The target is a bacterial Tudor domain-containing protein.

Target sequence: MPNVGDRVLAQWPQEKNWWYPGVIVTEGGGMCEVQFDDGDRATLKTDQARPLAISIGDRVYCRWKGGGAYYPGKIANVVGAAIWVDYDDGDHEVTSIGLIRVNVNEQ

Starting nanobody, numbered sequentially along the chain: QVKLEESGGGSVQTGGSLRLTCAASGRIDSILLVGWFRQAPGKEREFVSGIIWDGDSAGYADSVKGRFTISRDNAKNTVDLQMNSLKPEDTAIYYCAAWPLGGPSSRLTDADYWGQGTQVTVSS

Structure prediction before any mutation:
Amino acid sequence: MPNVGDRVLAQWPQEKNWWYPGVIVTEGGGMCEVQFDDGDRATLKTDQARPLAISIGDRVYCRWKGGGAYYPGKIANVVGAAIWVDYDDGDHEVTSIGLIRVNVNEQ
Amino acid sequence: QVKLEESGGGSVQTGGSLRLTCAASGRIDSILLVGWFRQAPGKEREFVSGIIWDGDSAGYADSVKGRFTISRDNAKNTVDLQMNSLKPEDTAIYYCAAWPLGGPSSRLTDADYWGQGTQVTVSS
Repeated sequence: MPNVGDRVLAQWPQEKNWWYPGVIVTEGGGMCEVQFDDGDRATLKTDQARPLAISIGDRVYCRWKGGGAYYPGKIANVVGAAIWVDYDDGDHEVTSIGLIRVNVNEQ
Repeated sequence: QVKLEESGGGSVQTGGSLRLTCAASGRIDSILLVGWFRQAPGKEREFVSGIIWDGDSAGYADSVKGRFTISRDNAKNTVDLQMNSLKPEDTAIYYCAAWPLGGPSSRLTDADYWGQGTQVTVSS
């Protein structure tokens, strides 16, 4: 059961395969409301959110330089909400965990 | 364009405490993470702790978990490292480091900005 204040990866309702970072802002009755890091908010079933847990080597899709498009990469390091991303094309950066999404079929 | 200045180093006996402060100035609005490294004589520089500049999210090396606490002071643009239960093994020069958001660092150990260091000495 998620709790208010928990950091989560949560399903964006219109993109069934994609889960985005956010925080639980209300919960009850098998439902939770998630405030996504990009500013969006949604009410979800509790099984549509899971703990935001990112480890070295994890496959992620991340917004290069905070832009609008997501690119595939892997986590090279993590310190709190700061992440080092090694992109598949050879680029890399240190950036915010709030800029990732994950594909449910690759977890 | 980011300047980091450490203070608070000194000597203390085993079991004592010290508080290090890193003051940031310049283009501080670009900073994602501020942290601390240390380097003992004859050893490689190692990560100690880091904290998100605009938040409370922090990480710690295993060797200091439970003894050190990193924190921010929004009003003073500083990051503090509270070091408790100090051991002789904690003796080192401690460096403040910063990583801007979207910075080119490929490794944790390659921060974009560094302070000059402050000595911490823990005697038996």

All structures and binding outcomes here are computer predictions, not measurements.

The first step, p.Gly50Pro in the nanobody's CDR2, lowered predicted affinity sharply relative to the starting design, which served as the reference. Gly50 had only grazed target Val79, and the model could not place the variant reliably. Proline restricts the backbone and removes its amide hydrogen, so it may have distorted this part of the nanobody. The substitution was dropped.

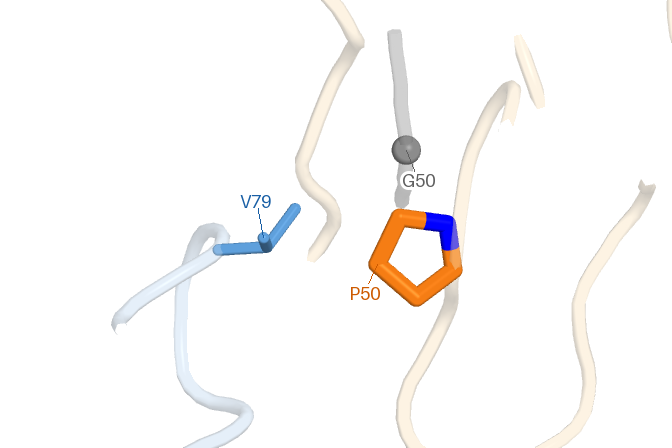
The close-up shows p.Gly50Pro and target Val79, with the old side chain gray, the new one orange and target residues blue. Dashes in these pictures mark polar contacts in a single prediction; a bond that most other predictions lack is treated as absent in the text.

With p.Ser105Phe in CDR3, the nanobody was far less likely to bind, by the model. Ser105 had formed a hydrogen bond with target Trp84. Phenylalanine has no hydroxyl and needs much more room, and either difference might explain why no dependable binding arrangement emerged. Serine stayed.

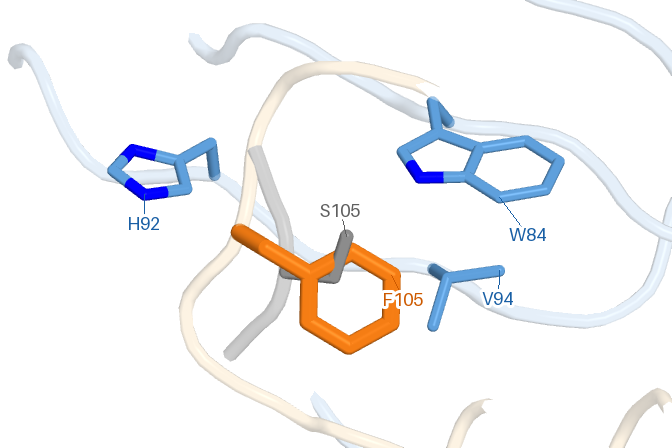
Here p.Ser105Phe appears with target Trp84, His92 and Val94.

Next came two CDR3 substitutions, p.Trp99Ile and p.Gly103Ser, and the modelled interface deteriorated badly. In the reference, Trp99 lay against target Trp84 and Val94, while Gly103 made a backbone-to-backbone hydrogen bond with that valine. Isoleucine offers less nonpolar surface than tryptophan, and serine adds a side chain where there was none. The variant's position was uncertain, and this step could not separate the two effects. Neither was kept.

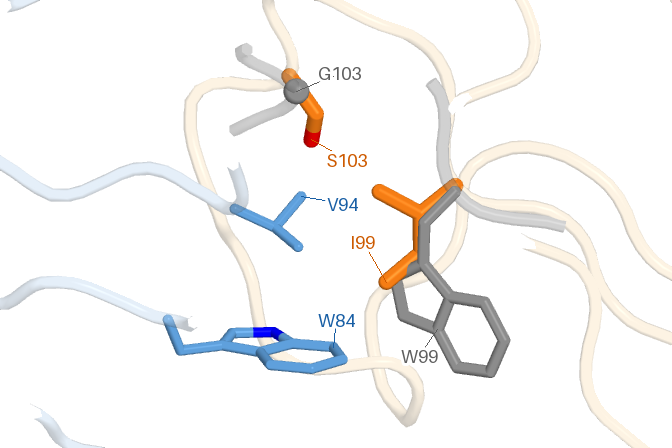
The p.Trp99Ile and p.Gly103Ser variant is laid onto the earlier design's pose, beside target Trp84 and Val94.

Predicted affinity fell with p.Ala58Asp in CDR2. Like the alanine, the aspartate only brushed target Gly80, so its charge found no partner on the target. Elsewhere, nanobody Ser57 gained contact with target Ala81, but the backbone of nanobody Arg107 lost its hydrogen bond to target Trp84. A slight shift in how the nanobody sat may have been responsible. The reference stood.

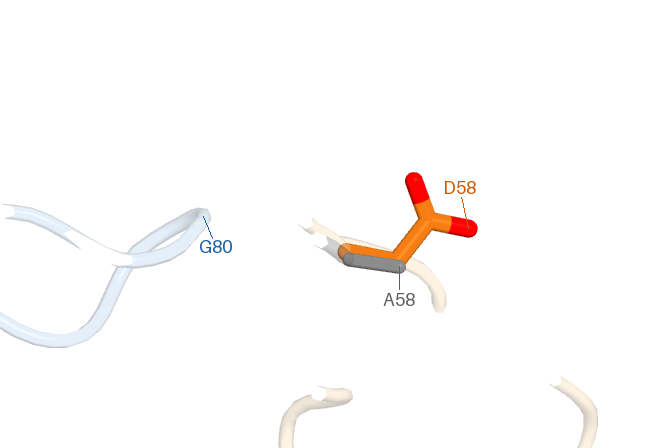
This view shows p.Ala58Asp near target Gly80.

Combining p.Trp99Ile with p.Ser106Arg, both in CDR3, made binding much less likely in the model. Ser106 had rested against target His92, and Trp99 against target Trp84 and Val94. The prediction was too uncertain to reveal what replaced those contacts. Loss of the broad tryptophan ring was a suspect, having now featured in two setbacks, but it had not been tested alone. The pair was discarded.

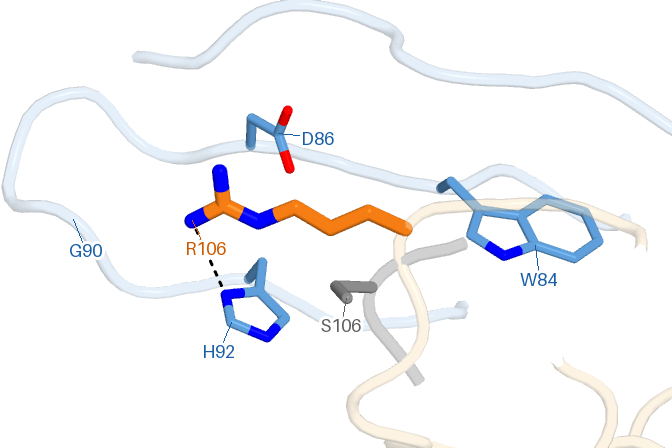
The p.Ser106Arg substitution is shown with target Trp84, Asp86, Gly90 and His92.

The CDR2 substitution p.Gly59Gln brought a large fall in predicted affinity. Gly59 had sat at the edge of contact with target Val79 and Gly80, and the variant found no clear placement. A glycine with few contacts can still matter by leaving space, and glutamine may have obstructed the target's approach. Glycine was retained.

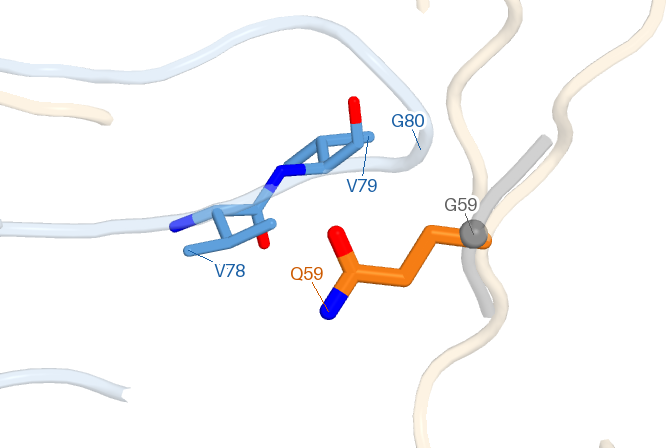
The p.Gly59Gln variant is overlaid on the earlier design's pose, near target Val79 and Gly80.

When p.Pro104Leu and p.Leu108Gly were made together in CDR3, the modelled interface became far worse. The backbone of Pro104 had been hydrogen-bonded to target His92, and Leu108 had nestled against target Asn77, Val79 and Trp84. Both substitutions would be expected to loosen the loop, and the second also removed a hydrophobic side chain. Either could explain the poorly defined complex, and neither was carried forward.

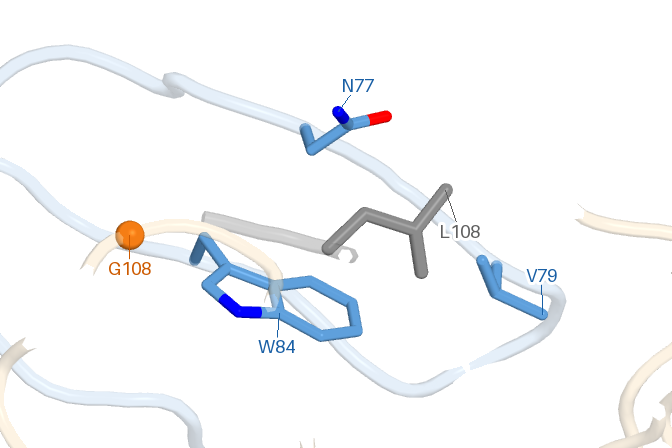
The p.Leu108Gly substitution appears on the earlier design's pose, with target Asn77, Val79 and Trp84.

A step pairing p.Ser57Val in CDR2 with p.Leu108Gly in CDR3 left the nanobody much less likely to bind, by the model. Ser57 had touched target Gly80 and hydrogen-bonded to the backbone of target Ala81, which a valine side chain cannot do. Again the model could not settle on a complex. The repeated loss of Leu108 suggested that its packing mattered, though the accompanying substitutions could also have been responsible. The reference was unchanged.

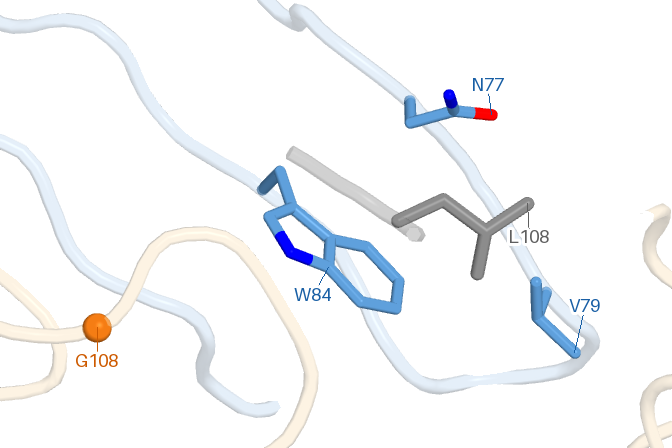
Target Asn77, Val79 and Trp84 are drawn with p.Leu108Gly, the variant superimposed on the earlier design's pose.

For p.Gly103Asn in CDR3, predicted affinity dropped steeply. The backbone bond between Gly103 and target Val94 held this position close to a target strand. Asparagine could in principle make the same bond, so the absence of a credible complex more likely reflected a side chain that did not fit there. It was not adopted.

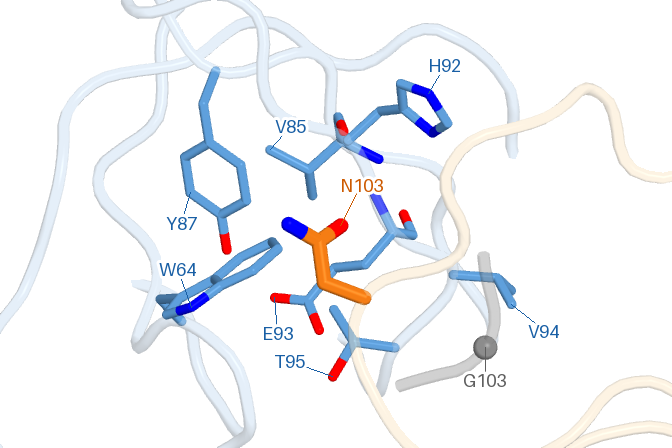
The p.Gly103Asn variant is laid onto the earlier design's pose, near target His92, Glu93, Val94 and Thr95.

The next step joined p.Leu33Ile in CDR1 to p.Gly103Tyr in CDR3, and the modelled interface deteriorated severely. Leu33 had fitted against target Val79, Ala82 and Trp84. Isoleucine is similarly hydrophobic but branches closer to the backbone, while tyrosine put a large ring at the position bonded to target Val94. Crowding at 103 would agree with the asparagine result, but with no reliable structure and two substitutions, the cause stayed open. Both were dropped.

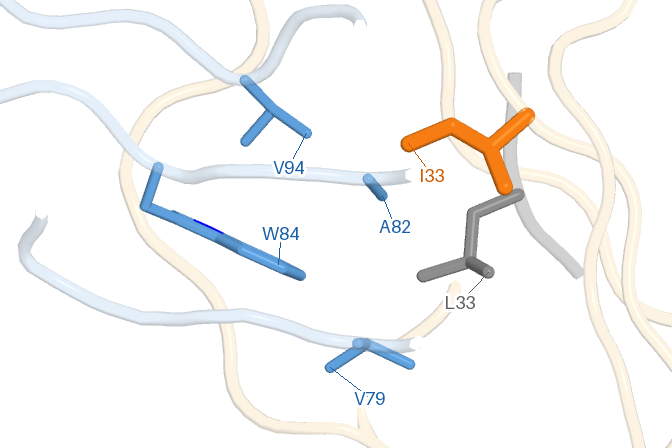
This close-up shows p.Leu33Ile with target Val79, Ala82, Trp84 and Val94.

On its own, p.Leu33His in CDR1 made the nanobody far less likely to bind in the model. The leucine's partners, target Val79, Ala82 and Trp84, form a largely nonpolar patch. Histidine's flat, polar ring probably matched it poorly in both shape and chemistry, although the variant was not placed well enough to show this. Leucine remained.

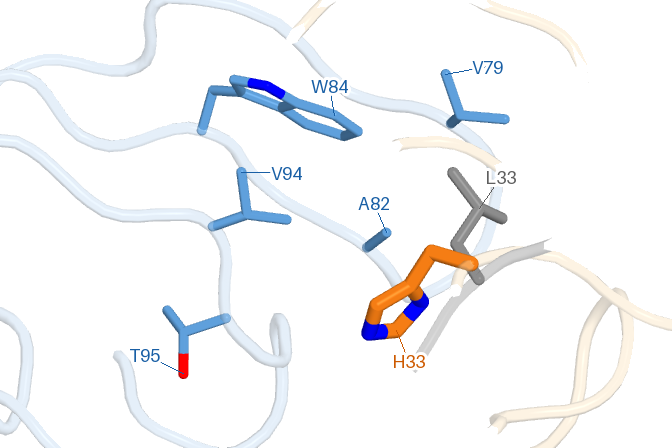
Here p.Leu33His is drawn with target Val79, Ala82 and Trp84.

With p.Ser106Arg and p.Arg107Lys together in CDR3, predicted affinity rose. Ser106 had simply leaned on target His92. Arg106 kept that contact and added a hydrogen bond to the histidine, another to the backbone of target Gly90, and a salt bridge with target Asp86. Arginine's long reach and positively charged tip suit such a cluster of polar groups. Lys107, meanwhile, only skimmed target Asn77 and Trp84, without the backbone bond that Arg107 had made to the tryptophan. The contacts pointed toward position 106, but neither substitution was isolated. The double variant became the reference.

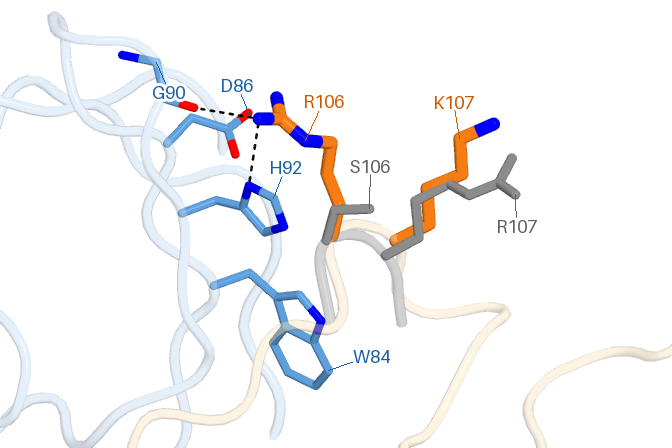
The p.Ser106Arg and p.Arg107Lys substitutions are shown with target Trp84, Asp86, Gly90 and His92.

Against this new reference, p.Gly102Lys in CDR3 cut predicted affinity heavily. The backbone of Gly102 had made hydrogen bonds to target Lys65 and to the backbone of target Val94. The variant could not be positioned with confidence. Lysine may have been too bulky or unable to adopt glycine's backbone shape, and it may also have been repelled by target Lys65. It was set aside.

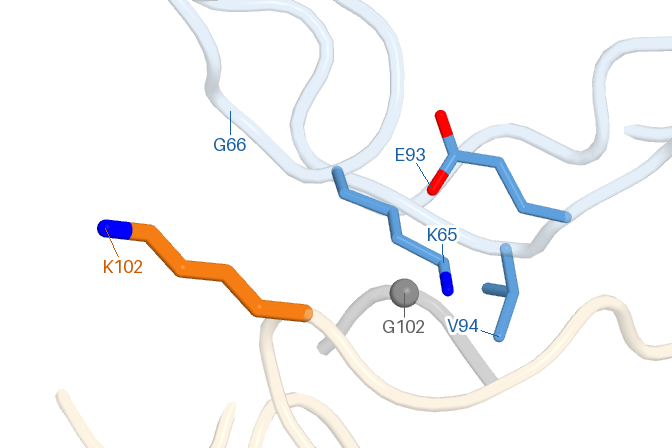
The view shows p.Gly102Lys alongside target Lys65, Gly66, Glu93 and Val94.

After p.Ile52Val in CDR2, predicted affinity was essentially unchanged. Ile52 had contacted target Ala81 and Ala82, whereas valine, one carbon smaller, reached only Ala81. The lost contact apparently contributed little. With no clear gain, the reference kept isoleucine.

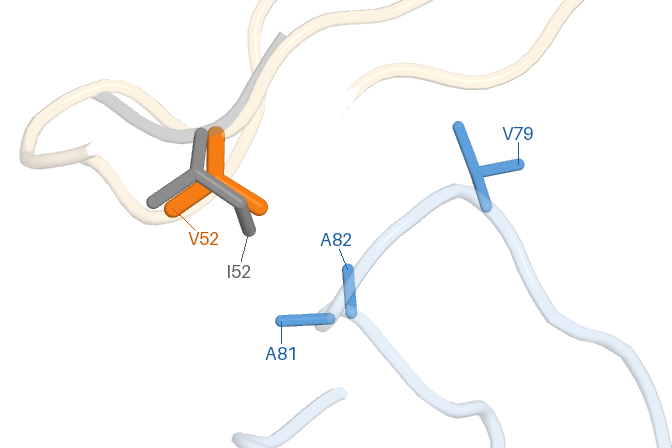
The p.Ile52Val substitution appears with target Val79, Ala81 and Ala82.

The combination of p.Ile52Phe in CDR2 and p.Lys107Arg in CDR3 caused a large deterioration of the modelled interface, with no trustworthy placement. Phenylalanine may have been too big for the space beside target Ala81 and Ala82, where isoleucine and valine had both fitted. The other substitution restored the original arginine in place of a lysine that scarcely met target Asn77 and Trp84. That arginine now adjoined Arg106, however, so it could not be assumed harmless. Neither was retained.

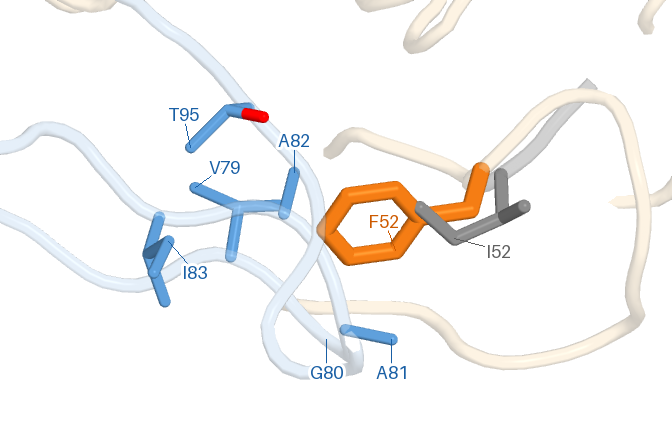
The p.Ile52Phe substitution is shown on the earlier design's pose, with target Val79, Gly80, Ala81 and Ala82.

By the model, p.Gly102Asp in CDR3 made binding far less likely. Asp102 preserved the backbone bond to target Val94 but lost the one to target Lys65, and it brought a negative charge close to target Glu93. Nanobody Leu101 also lost contact with target Thr95. Repulsion probably contributed, but because both charges had fared badly at 102, a need for glycine's small size or flexibility was the simpler inference. Glycine stayed.

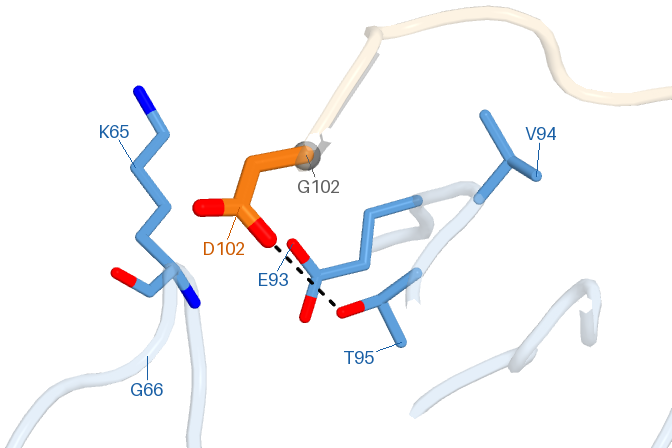
Here p.Gly102Asp is shown with target Lys65, Glu93, Val94 and Thr95.

The modelled interface improved with p.Gly103Ser in CDR3. Ser103 maintained the backbone bond to target Val94 and also settled against that residue, although nanobody Gly102 lost its bond to target Lys65. Serine seemed small enough to add contact where asparagine, and perhaps tyrosine, had not fitted. The result also cast more suspicion on p.Trp99Ile in their earlier pairing, though the surrounding sequence had since changed. This variant became the reference.

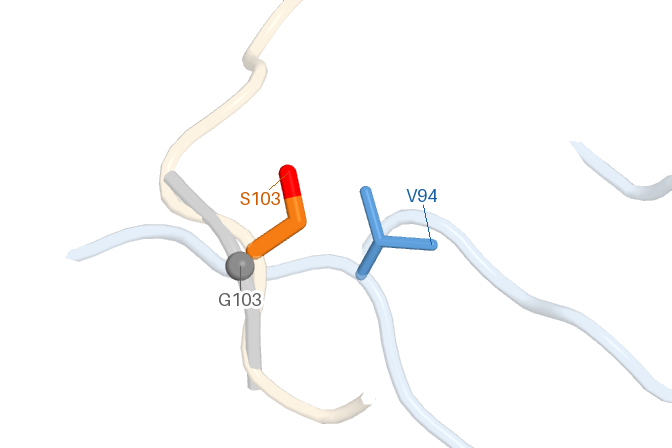
The close-up shows p.Gly103Ser beside target Val94.

The best design overall carried p.Gly103Ser, p.Ser106Arg and p.Arg107Lys. Its predicted affinity was far above the starting design's, and its interface was modelled confidently. In this complex, the backbone of nanobody Lys107 did form a hydrogen bond with target Trp84.

Final nanobody: QVKLEESGGGSVQTGGSLRLTCAASGRIDSILLVGWFRQAPGKEREFVSGIIWDGDSAGYADSVKGRFTISRDNAKNTVDLQMNSLKPEDTAIYYCAAWPLGSPSRKLTDADYWGQGTQVTVSS

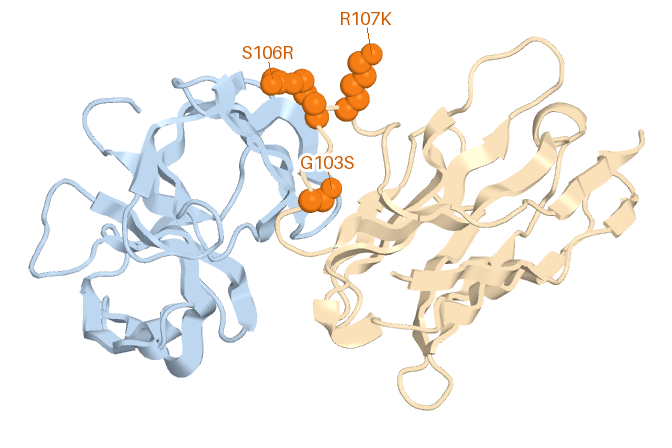
The whole final complex is shown with the target pale blue, the nanobody pale orange and the side chains that differ from the start as orange spheres.

The predictions favored a binder that covered the target's Val79, Ala82, Trp84 and Val94 with well-fitting hydrophobic side chains. Nanobody Leu33, Trp99 and Leu108 were central to that cover, supported by Leu32, Phe47 and Leu101, though the evidence for Trp99 and Leu108 came from contacts and paired substitutions. Beside the target's Gly80–Ala81 loop, the model accepted isoleucine or valine at nanobody position 52, with a hydrogen-bonding serine at 57.

Along the target strand bearing Val94, the predictions favored backbone pairing through small CDR3 residues: glycine at 102 and serine at 103, followed by Pro104. Toward target Asp86, Gly90 and His92, the preferred design offered a long, positive hydrogen-bond donor, Arg106, with Lys107 next to it.

The predictions argued against charged side chains at nanobody position 102, residues larger than serine at 103, a polar ring at 33, a bulky ring at 105 and aspartate at 58. They also favored leaving Gly50 and Gly59 alone, even though both hardly contacted the target.